User: A tyrosine stands out on a helical patch of my target, tRNA pseudouridine synthase A. What does a minibinder need to hold on there?

Target: MCNIMLVVAYDGTEYCGWQIQKNATTIEQKIIEACQKLFSREIKLVGASRTDTGVHALGQIVLLKVDTTIPIHKIPYAINAYLPDDIVVRDAKIVTNNFHPRYNAKNKTYEYKIYNCNFPLPQYNRYAYFYHKTLDVDKMNEAAKGFIGKHDFKAFCSTGSSAKTTIREIYSCDVDIEDEMITIAINGNGFLYNMVRIIVGTLIEVGRGKMQPEDISDIIESLDRKRAGVTAPAKGLTLVKINYN

Starting binder: SDKMTYEEAKEEIRENLEELLKELGIKAEPDEPEKIIKAAKEDPEKREEFAMAIAKLSQLNMPKDIKPQLVEIVLYLDAGEFDKAAELLKEVLK

Here is the predicted structure of the unmutated complex.
């Protein structure tokens, strides 16, 4: 029995999120099906992060437990043969039996892309949120610093969460722009339901002048979801990487 | 997305095999799978290089049923099932 850590990238557009569920096509389901075809047995997977409907990934981590003689460096090629084009295993390595993709994660990095221009571009439609009004990126970046630290992020959590606590820690939150593409990069120890997308929605309110950077600490302290911005569209969000060291 | 046609895929595979066989010093044509696999059977280093080249080809925008066939050739080579590898390589190029 080998414990194999997979690094998986996907375009989430056509999927109902990560988590396998009844009457919906999900990323986890496709990976399980590919592995069952390859290994000719029932396969169970453990993902590091449950990404929502339409959310993308460059570096989702998946634990696979299987007996195999396939050399580890050939595992991605073998699994990919049975995957659709919008899901790709990019790497595999053997890990110890103590490895857990969620519990052992030290931090996770998400990026959110906003295309801030008068006109959309079809090339960005699947991976960026088009926003036609001018956004003040300097104020957005100033506001982003207000999220850094250990806080109760209840104001940035959607209803229906099964989380035991709403306390999380954000290690960095940066807003930058290049060629009309705004990138919001956020690194933290873990994120609540829709948390990153609500943070982005709140930063957009700052960027359009409806909130000030100083308002962020007050919203966090309020514990009131209604004080935060609307949940930004899923298509702008990508899970970039998960760090274990 | 627009995948290669089967004829485009076969031509891509033939072109890559022709170049690879030359690089490995294997005196065979792409349409001679038994000769190719015999050379791979007799030289483990050439076998690994051949298998990896086929695995990399499987990552191209190939027709849906060609991708698993390419990977199966690789797995047959790794398992020492050389007759099966040769048969499947022949079928892919047919």
């Amino acid at each position: 029995m080998c414990n194999i850590m997979l690094v998986v990238a996907y375009d989430g557009t056509e999927y109902c999120g990560w988590q396998i569920q009844k009457n919906a096509t999900t990323i986890e389901q496709k990976i399980i099906e590919a592995c069952q075809k390859l290994f000719s047995r029932e396969i169970k997977l453990v993902g590091a992060s449950r990404t929502d409907t339409g959310v993308h990934a460059l570096g989702q981590i998946v634990l696979l437990k299987v007996d195999t003689t396939i050399p580890i460096h050939k595992i991605p090629y073998a699994i990919n043969a049975y995957l659709p084009d919008d899901i790709v295993v990019r790497d595999a390595k053997i890990v110890t039996n103590n490895f857990h993709p969620r519990y052992n994660a030290k931090n996770k990095t998400y990026e959110y892309k906003i295309y801030n221009c008068n006109f959309p571009l079809p090339q960005y439609n699947r991976y960026a949120y088009f926003y036609h009004k001018t956004l003040d990126v300097d104020k957005m970046n100033e506001a982003a610093k207000g999220f850094i630290g250990k806080h109760d992020f209840k104001a940035f959590c959607s209803t229906g969460s099964s989380a035991k606590t709403t306390i999380r820690e954000i290690y960095s939150c940066d807003v930058d722009i290049e060629d009309e593409m705004i990138t919001i990069a956020i690194n933290g120890n873990g994120f609540l339901y829709n948390m990153v997308r609500i943070i982005v929605g709140t930063l957009i309110e700052v960027g359009r002048g409806k909130m000030q950077p100083e308002d962020i600490s007050d919203i966090i302290e309020s514990l009131d979801r209604k004080r935060a911005g609307v949940t930004a569209p899923a298509k702008g969000l990508t899970l970039v990487k998960i760090n274990y060291n | 997305s627009d995948k290669m046609t089967y004829e485009e895929a076969k031509e891509e595979i033939r072109e890559n095999l022709e170049e690879l066989l030359k690089e490995l010093g294997i005196k065979a044509e792409p349409d001679e799978p038994e000769k190719i696999i015999k050379a791979a059977k007799e030289d483990p280093e050439k076998r690994e290089e051949f298998a990896m080249a086929i695995a990399k080809l499987s990552q191209l925008n190939m027709p849906k049923d060609i991708k698993p066939q390419l990977v199966e050739i690789v797995l047959y080579l790794d398992a020492g099932e050389f007759d099966k590898a040769a048969e499947l390589l022949k079928e892919v190029l047919k």

Model: That residue is the target's Tyr77. Every structure and binding effect discussed here is computed rather than measured. Each variant is compared with the template, the best design so far. The first template is your starting binder, which has no reliable predicted position on the target.

User: Sort this binder variant as stronger, weaker or unchanged: methionine 52 to glutamine, lysine 67 to leucine and valine 74 to isoleucine.

Model: Weaker, by prediction. Position 52 lies in the binder's third helix, and the others in its fourth. Neither design docks convincingly, so contacts cannot explain the drop.

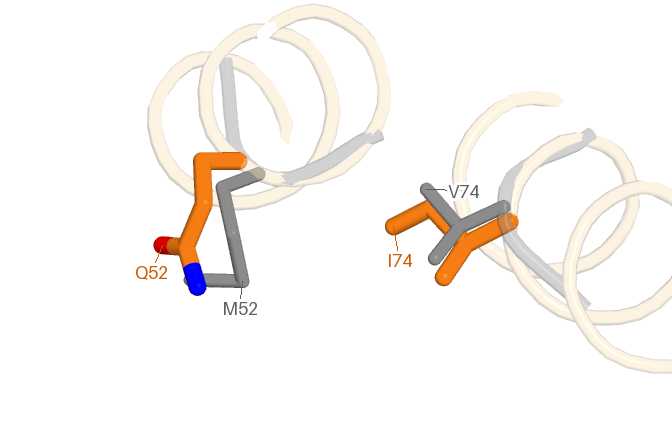
Binder methionine 52 to glutamine and valine 74 to isoleucine, old binder overlaid on the new pose, with old side chains gray and new ones orange; target residues, blue when drawn, are out of range. The close-ups each come from a single predicted structure, whose polar contacts are dashed; the text counts only contacts that most of the models share.

User: Do valine 71 to isoleucine, leucine 75 to threonine and aspartate 78 to tyrosine strengthen the binder's hold?

Model: No, predicted binding gets weaker. All three sit in the fourth helix, and with placement still uncertain, the cause is unclear.

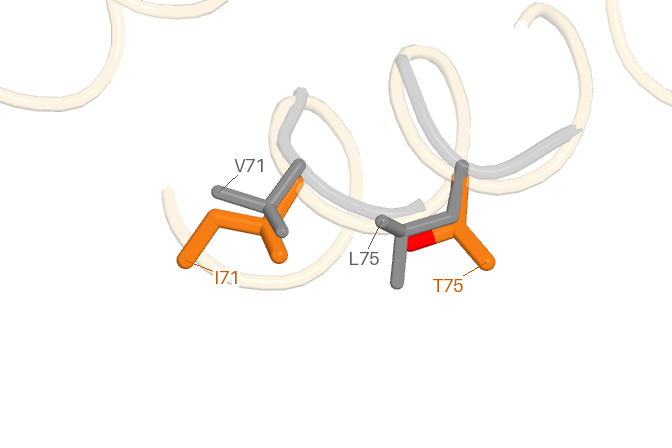
Binder valine 71 to isoleucine and leucine 75 to threonine, old binder overlaid on the new pose, with no target residue nearby.

User: Does methionine 52 to asparagine improve binding, or is it a liability?

Model: It's a predicted liability. Trading a long hydrophobic side chain for a short polar one may remove useful surface, though neither design offers trustworthy contacts to check.

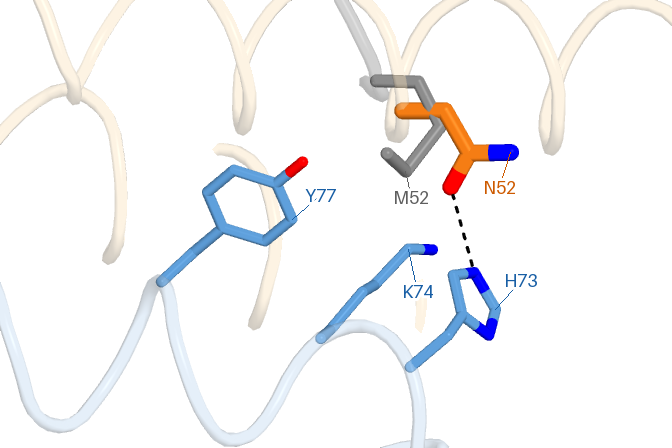
Binder methionine 52 to asparagine, with target His73, Lys74 and Tyr77.

User: What's the verdict on glutamate 48 to glutamine, lysine 56 to arginine and lysine 67 to glutamate?

Model: Unfavourable, with weaker modelled binding. Charge shifts along the third and fourth helices, but docking stays unresolved. The starting binder remains the template.

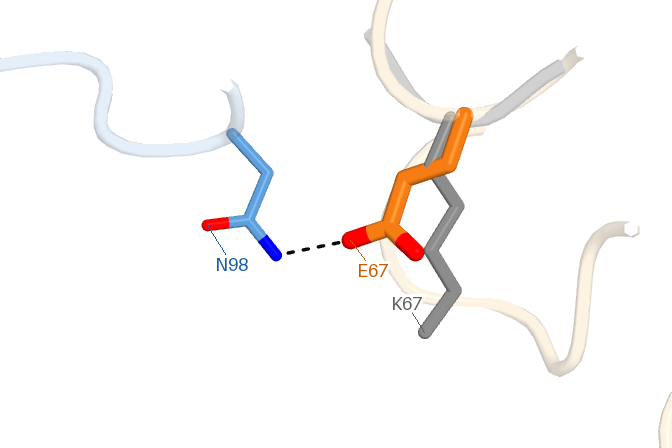
Binder lysine 67 to glutamate, old binder overlaid on the new pose, with target Asn98.

User: Is alanine 51 to serine predicted to strengthen or weaken binding?

Model: Predicted to strengthen it. The binder now takes a defined position, where the new hydroxyl on its third helix hydrogen-bonds to target Lys74. That bond plausibly helps settle the arrangement. This variant becomes the template.

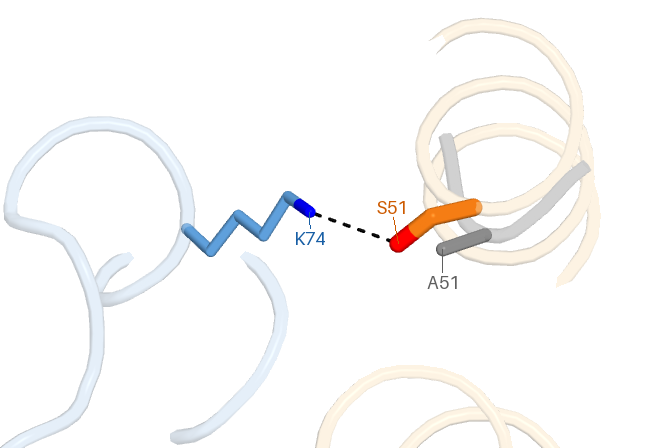
Binder alanine 51 to serine, with target Lys74.

User: Say whether glutamate 29 to proline, glutamate 32 to aspartate and methionine 52 to aspartate raise binding.

Model: They don't; predicted binding falls sharply, and the defined position is lost. The two loop glutamates have no lasting target contact, whereas binder Met52 rests against target Tyr77. Putting a charge there is the likeliest cause, though it isn't isolated. Glutamine and asparagine at this position also appear in losing variants.

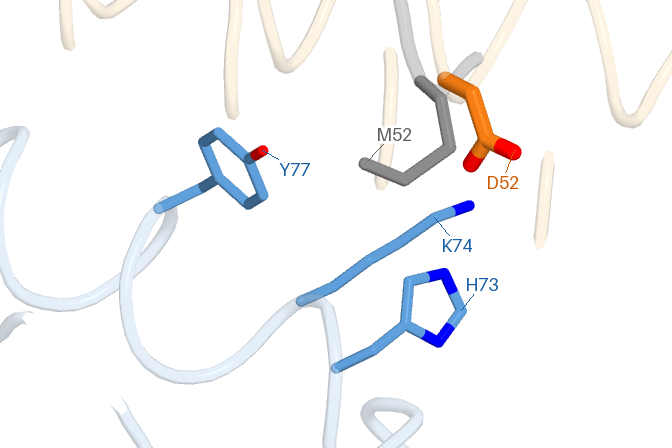
Binder methionine 52 to aspartate, with target His73, Lys74 and Tyr77.

User: Stronger, weaker or unchanged: glutamate 48 to glutamine, alanine 55 to leucine and glutamine 59 to serine?

Model: Weaker, as modelled. In the template's third helix, Glu48 hydrogen-bonds to target His73 and forms a salt bridge with target Lys74. Binder Ala55 and Gln59 touch target Tyr77, and Gln59 also hydrogen-bonds to target Asn80. The variant has no dependable placement, perhaps because glutamine lacks the bridge's charge and serine lacks reach.

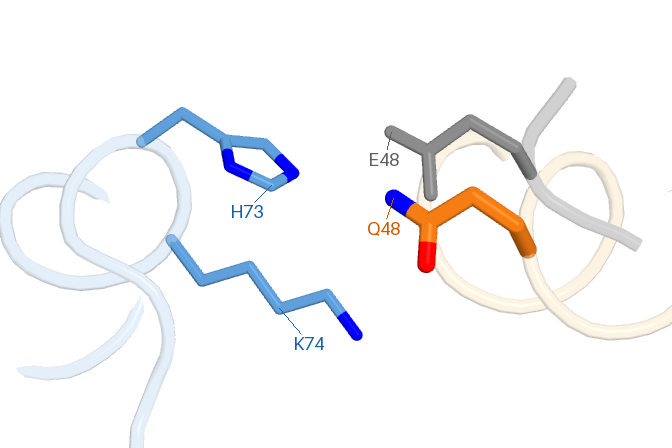
Binder glutamate 48 to glutamine, with target His73 and Lys74.

User: Does aspartate 78 to serine strengthen the hold?

Model: No, computed binding gets much weaker. Binder Asp78, in the fourth helix, lies against target Lys74 and forms a salt bridge with it. With neutral serine the docking becomes uncertain, suggesting that this charge pair is an anchor.

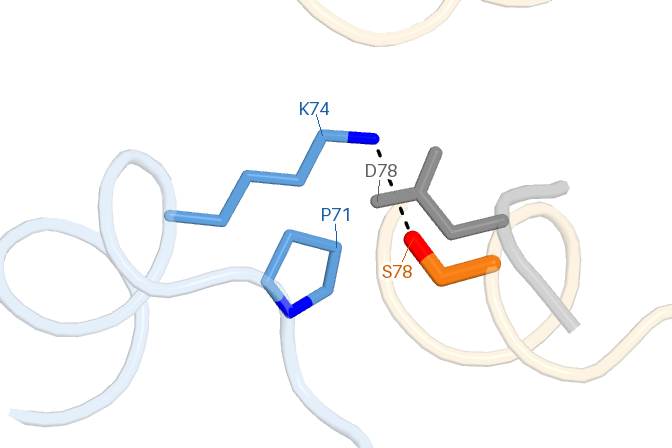
Binder aspartate 78 to serine, with target Pro71 and Lys74.

User: Is alanine 55 to leucine alone an improvement or a liability?

Model: It improves predicted binding. Alanine meets only target Tyr77, while leucine reaches target Lys74 too, probably filling space beside the ring and the lysine's hydrocarbon stem. Binder Met52 gains contact with target His73, although binder Ser51 loses its hydrogen bond. The earlier loss involving this leucine therefore likely comes from the accompanying changes. Leu55 joins Ser51 in the template.

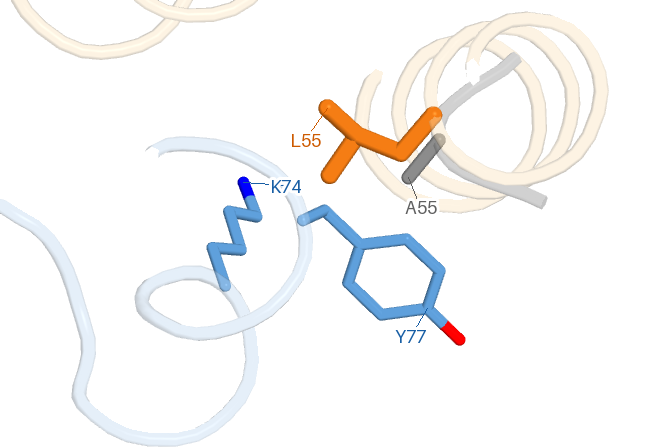
Binder alanine 55 to leucine, with target Lys74 and Tyr77.

User: What's the verdict on proline 68 to phenylalanine?

Model: Unfavourable, with weaker binding expected. Either residue touches target Tyr82 from the fourth helix, and binder Gln59 gains a hydrogen bond to the backbone of target Tyr77. However, binder Lys3 and Lys67 lose their salt bridges to target Asp85, and Lys67 also leaves target Ala81. The bulky ring may displace this end of the interface.

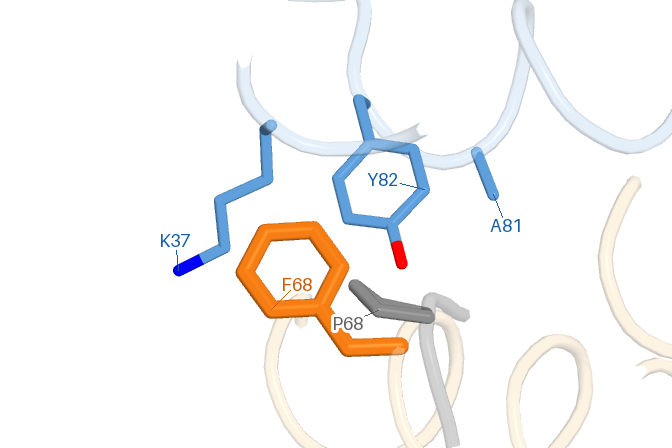
Binder proline 68 to phenylalanine, with target Lys37, Ala81 and Tyr82.

User: Is glutamate 87 to lysine predicted to strengthen or weaken binding?

Model: Neither; predicted binding stays about the same. This fifth-helix position makes no persistent target contact with either charge, and the template keeps glutamate.

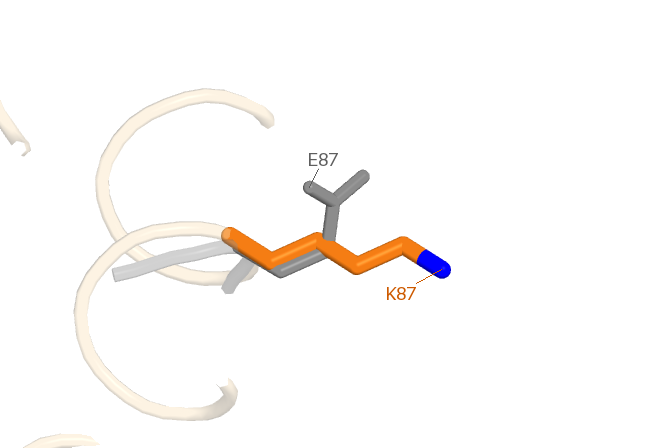
Binder glutamate 87 to lysine, with no target residue close enough to draw.

User: Say whether glutamine 59 to glutamate, asparagine 61 to arginine and leucine 75 to glutamate raise binding.

Model: They don't; they greatly lower modelled binding and leave the placement unreliable. In the template, Gln59 engages target Tyr77 and Asn80, loop residue Asn61 grazes target Asp85, and Leu75 sits against target Ile70. New negative charges beside an aromatic ring and an isoleucine are probably costly to shield from water, but no single change can be blamed.

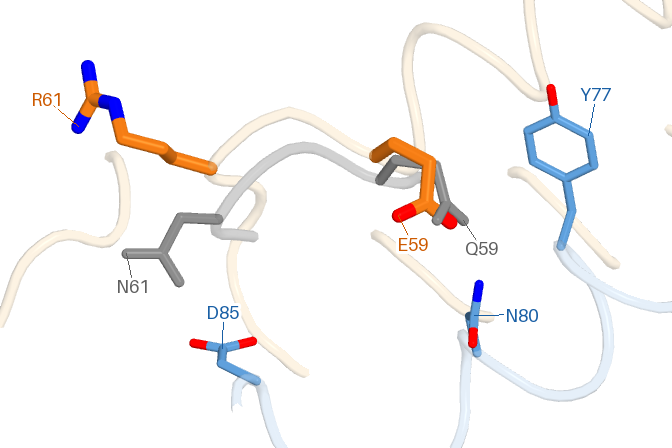
Binder glutamine 59 to glutamate and asparagine 61 to arginine, with target Tyr77, Asn80 and Asp85.

User: Where does glutamate 23 to lysine belong: stronger, weaker or unchanged?

Model: Essentially unchanged, by prediction. Neither side chain engages the target consistently from the binder's first helix, which likely explains the tolerance. The template stays.

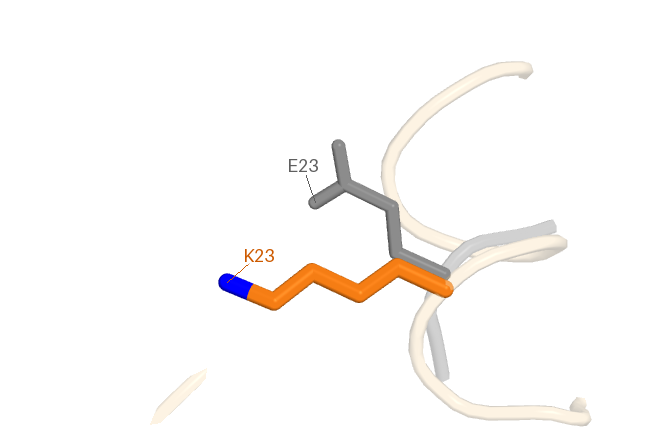
Binder glutamate 23 to lysine, with no target residue nearby.

User: Do methionine 62 to phenylalanine, lysine 64 to glutamine and proline 68 to isoleucine strengthen the hold?

Model: Yes, predicted binding strengthens greatly. In the binder's fourth helix, Lys64 has no regular target partner, but Gln64 hydrogen-bonds to the backbone of target Tyr82. Binder Ile68 keeps proline's contact with that tyrosine and adds target Ala81, so a branched aliphatic group may fit better than phenylalanine's ring. Loop position 62 makes no sustained target contact before or after. The credit cannot be divided, and all three enter the template.

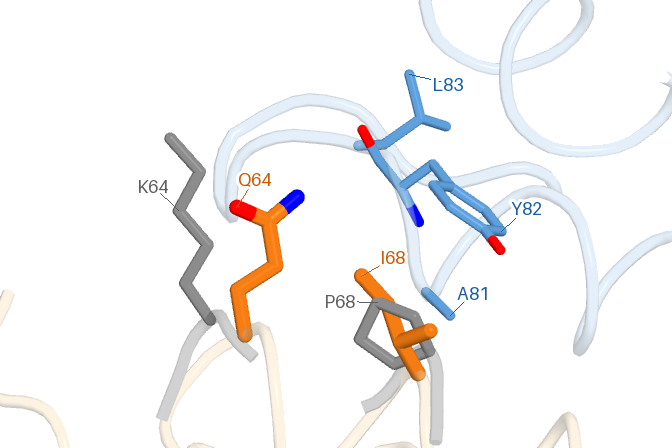
Binder proline 68 to isoleucine and lysine 64 to glutamine, with target Ala81, Tyr82 and Leu83.

User: Do serine 1 to aspartate, leucine 55 to lysine and glutamate 72 to serine improve binding, or are they a liability?

Model: They're a large predicted liability, leaving no clear docking. Binder Ser1 and Glu72 only brush target Asp85 and Tyr82, respectively, whereas binder Leu55 nestles against target Lys74 and Tyr77. Lysine there could spoil the packing and repel Lys74, while binder Asp1 could repel Asp85. The template is retained.

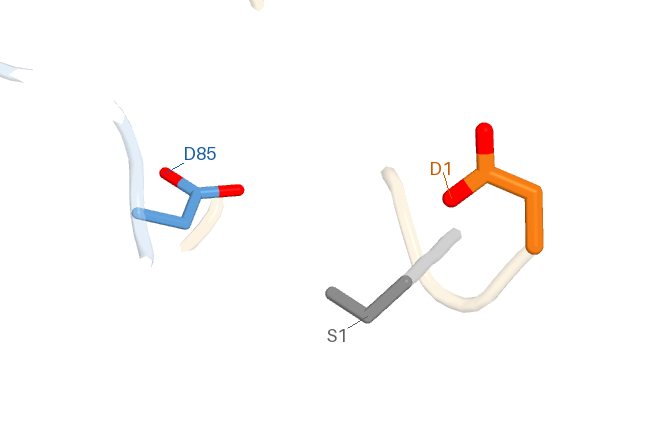
Binder serine 1 to aspartate, variant overlaid on the earlier design's pose, with target Asp85.

User: Which design is best overall?

Model: The current template, carrying Ser51, Leu55, Phe62, Gln64 and Ile68. It has a confidently modelled interface and is predicted to bind far better than the start.

Its sequence: SDKMTYEEAKEEIRENLEELLKELGIKAEPDEPEKIIKAAKEDPEKREEFSMAILKLSQLNFPQDIKIQLVEIVLYLDAGEFDKAAELLKEVLK

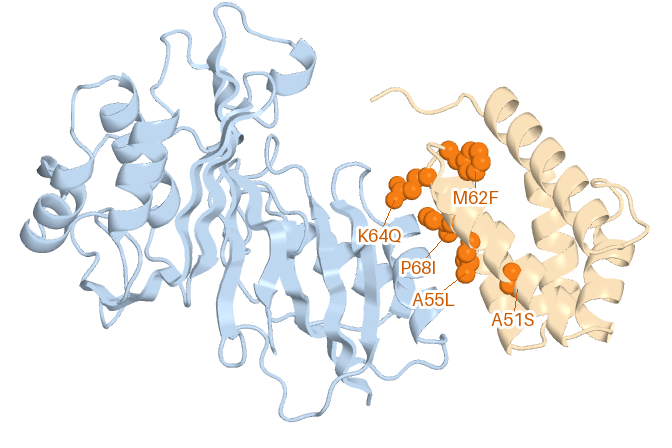
The whole final complex, target pale blue and binder pale orange, with side chains that differ from the start as orange spheres.

User: So what does this target want from a binder?

Model: The predictions favour hydrophobic packing from two helices, bordered by matched polar groups. Around target Tyr77 and Lys74, they favour nonpolar Met52 and Leu55, supported by the binder's Lys56 and Val74. Acidic binder residues Glu48 and Asp78 pair with target Lys74. Binder Ser51 helps when introduced, although its hydrogen bond does not persist.

Aliphatic side chains suit the binder's fourth helix: Ile68 against target Ala81 and Tyr82, Val71 against target Ala78 and Ala81, and Leu75 against target Ile70. The binder's neutral Gln59 and Gln64 supply hydrogen bonds, while its Lys3 and Lys67 pair with target Asp85.

On the binder, the predictions argue against polar replacements at 52, losing the acid at 78 and phenylalanine at 68. Less certainly, since those changes come in groups, they disfavour neutralising 48 or placing charges at 55, 59 and 75. Reversing charge away from the interface, at 23 or 87, brings no expected gain.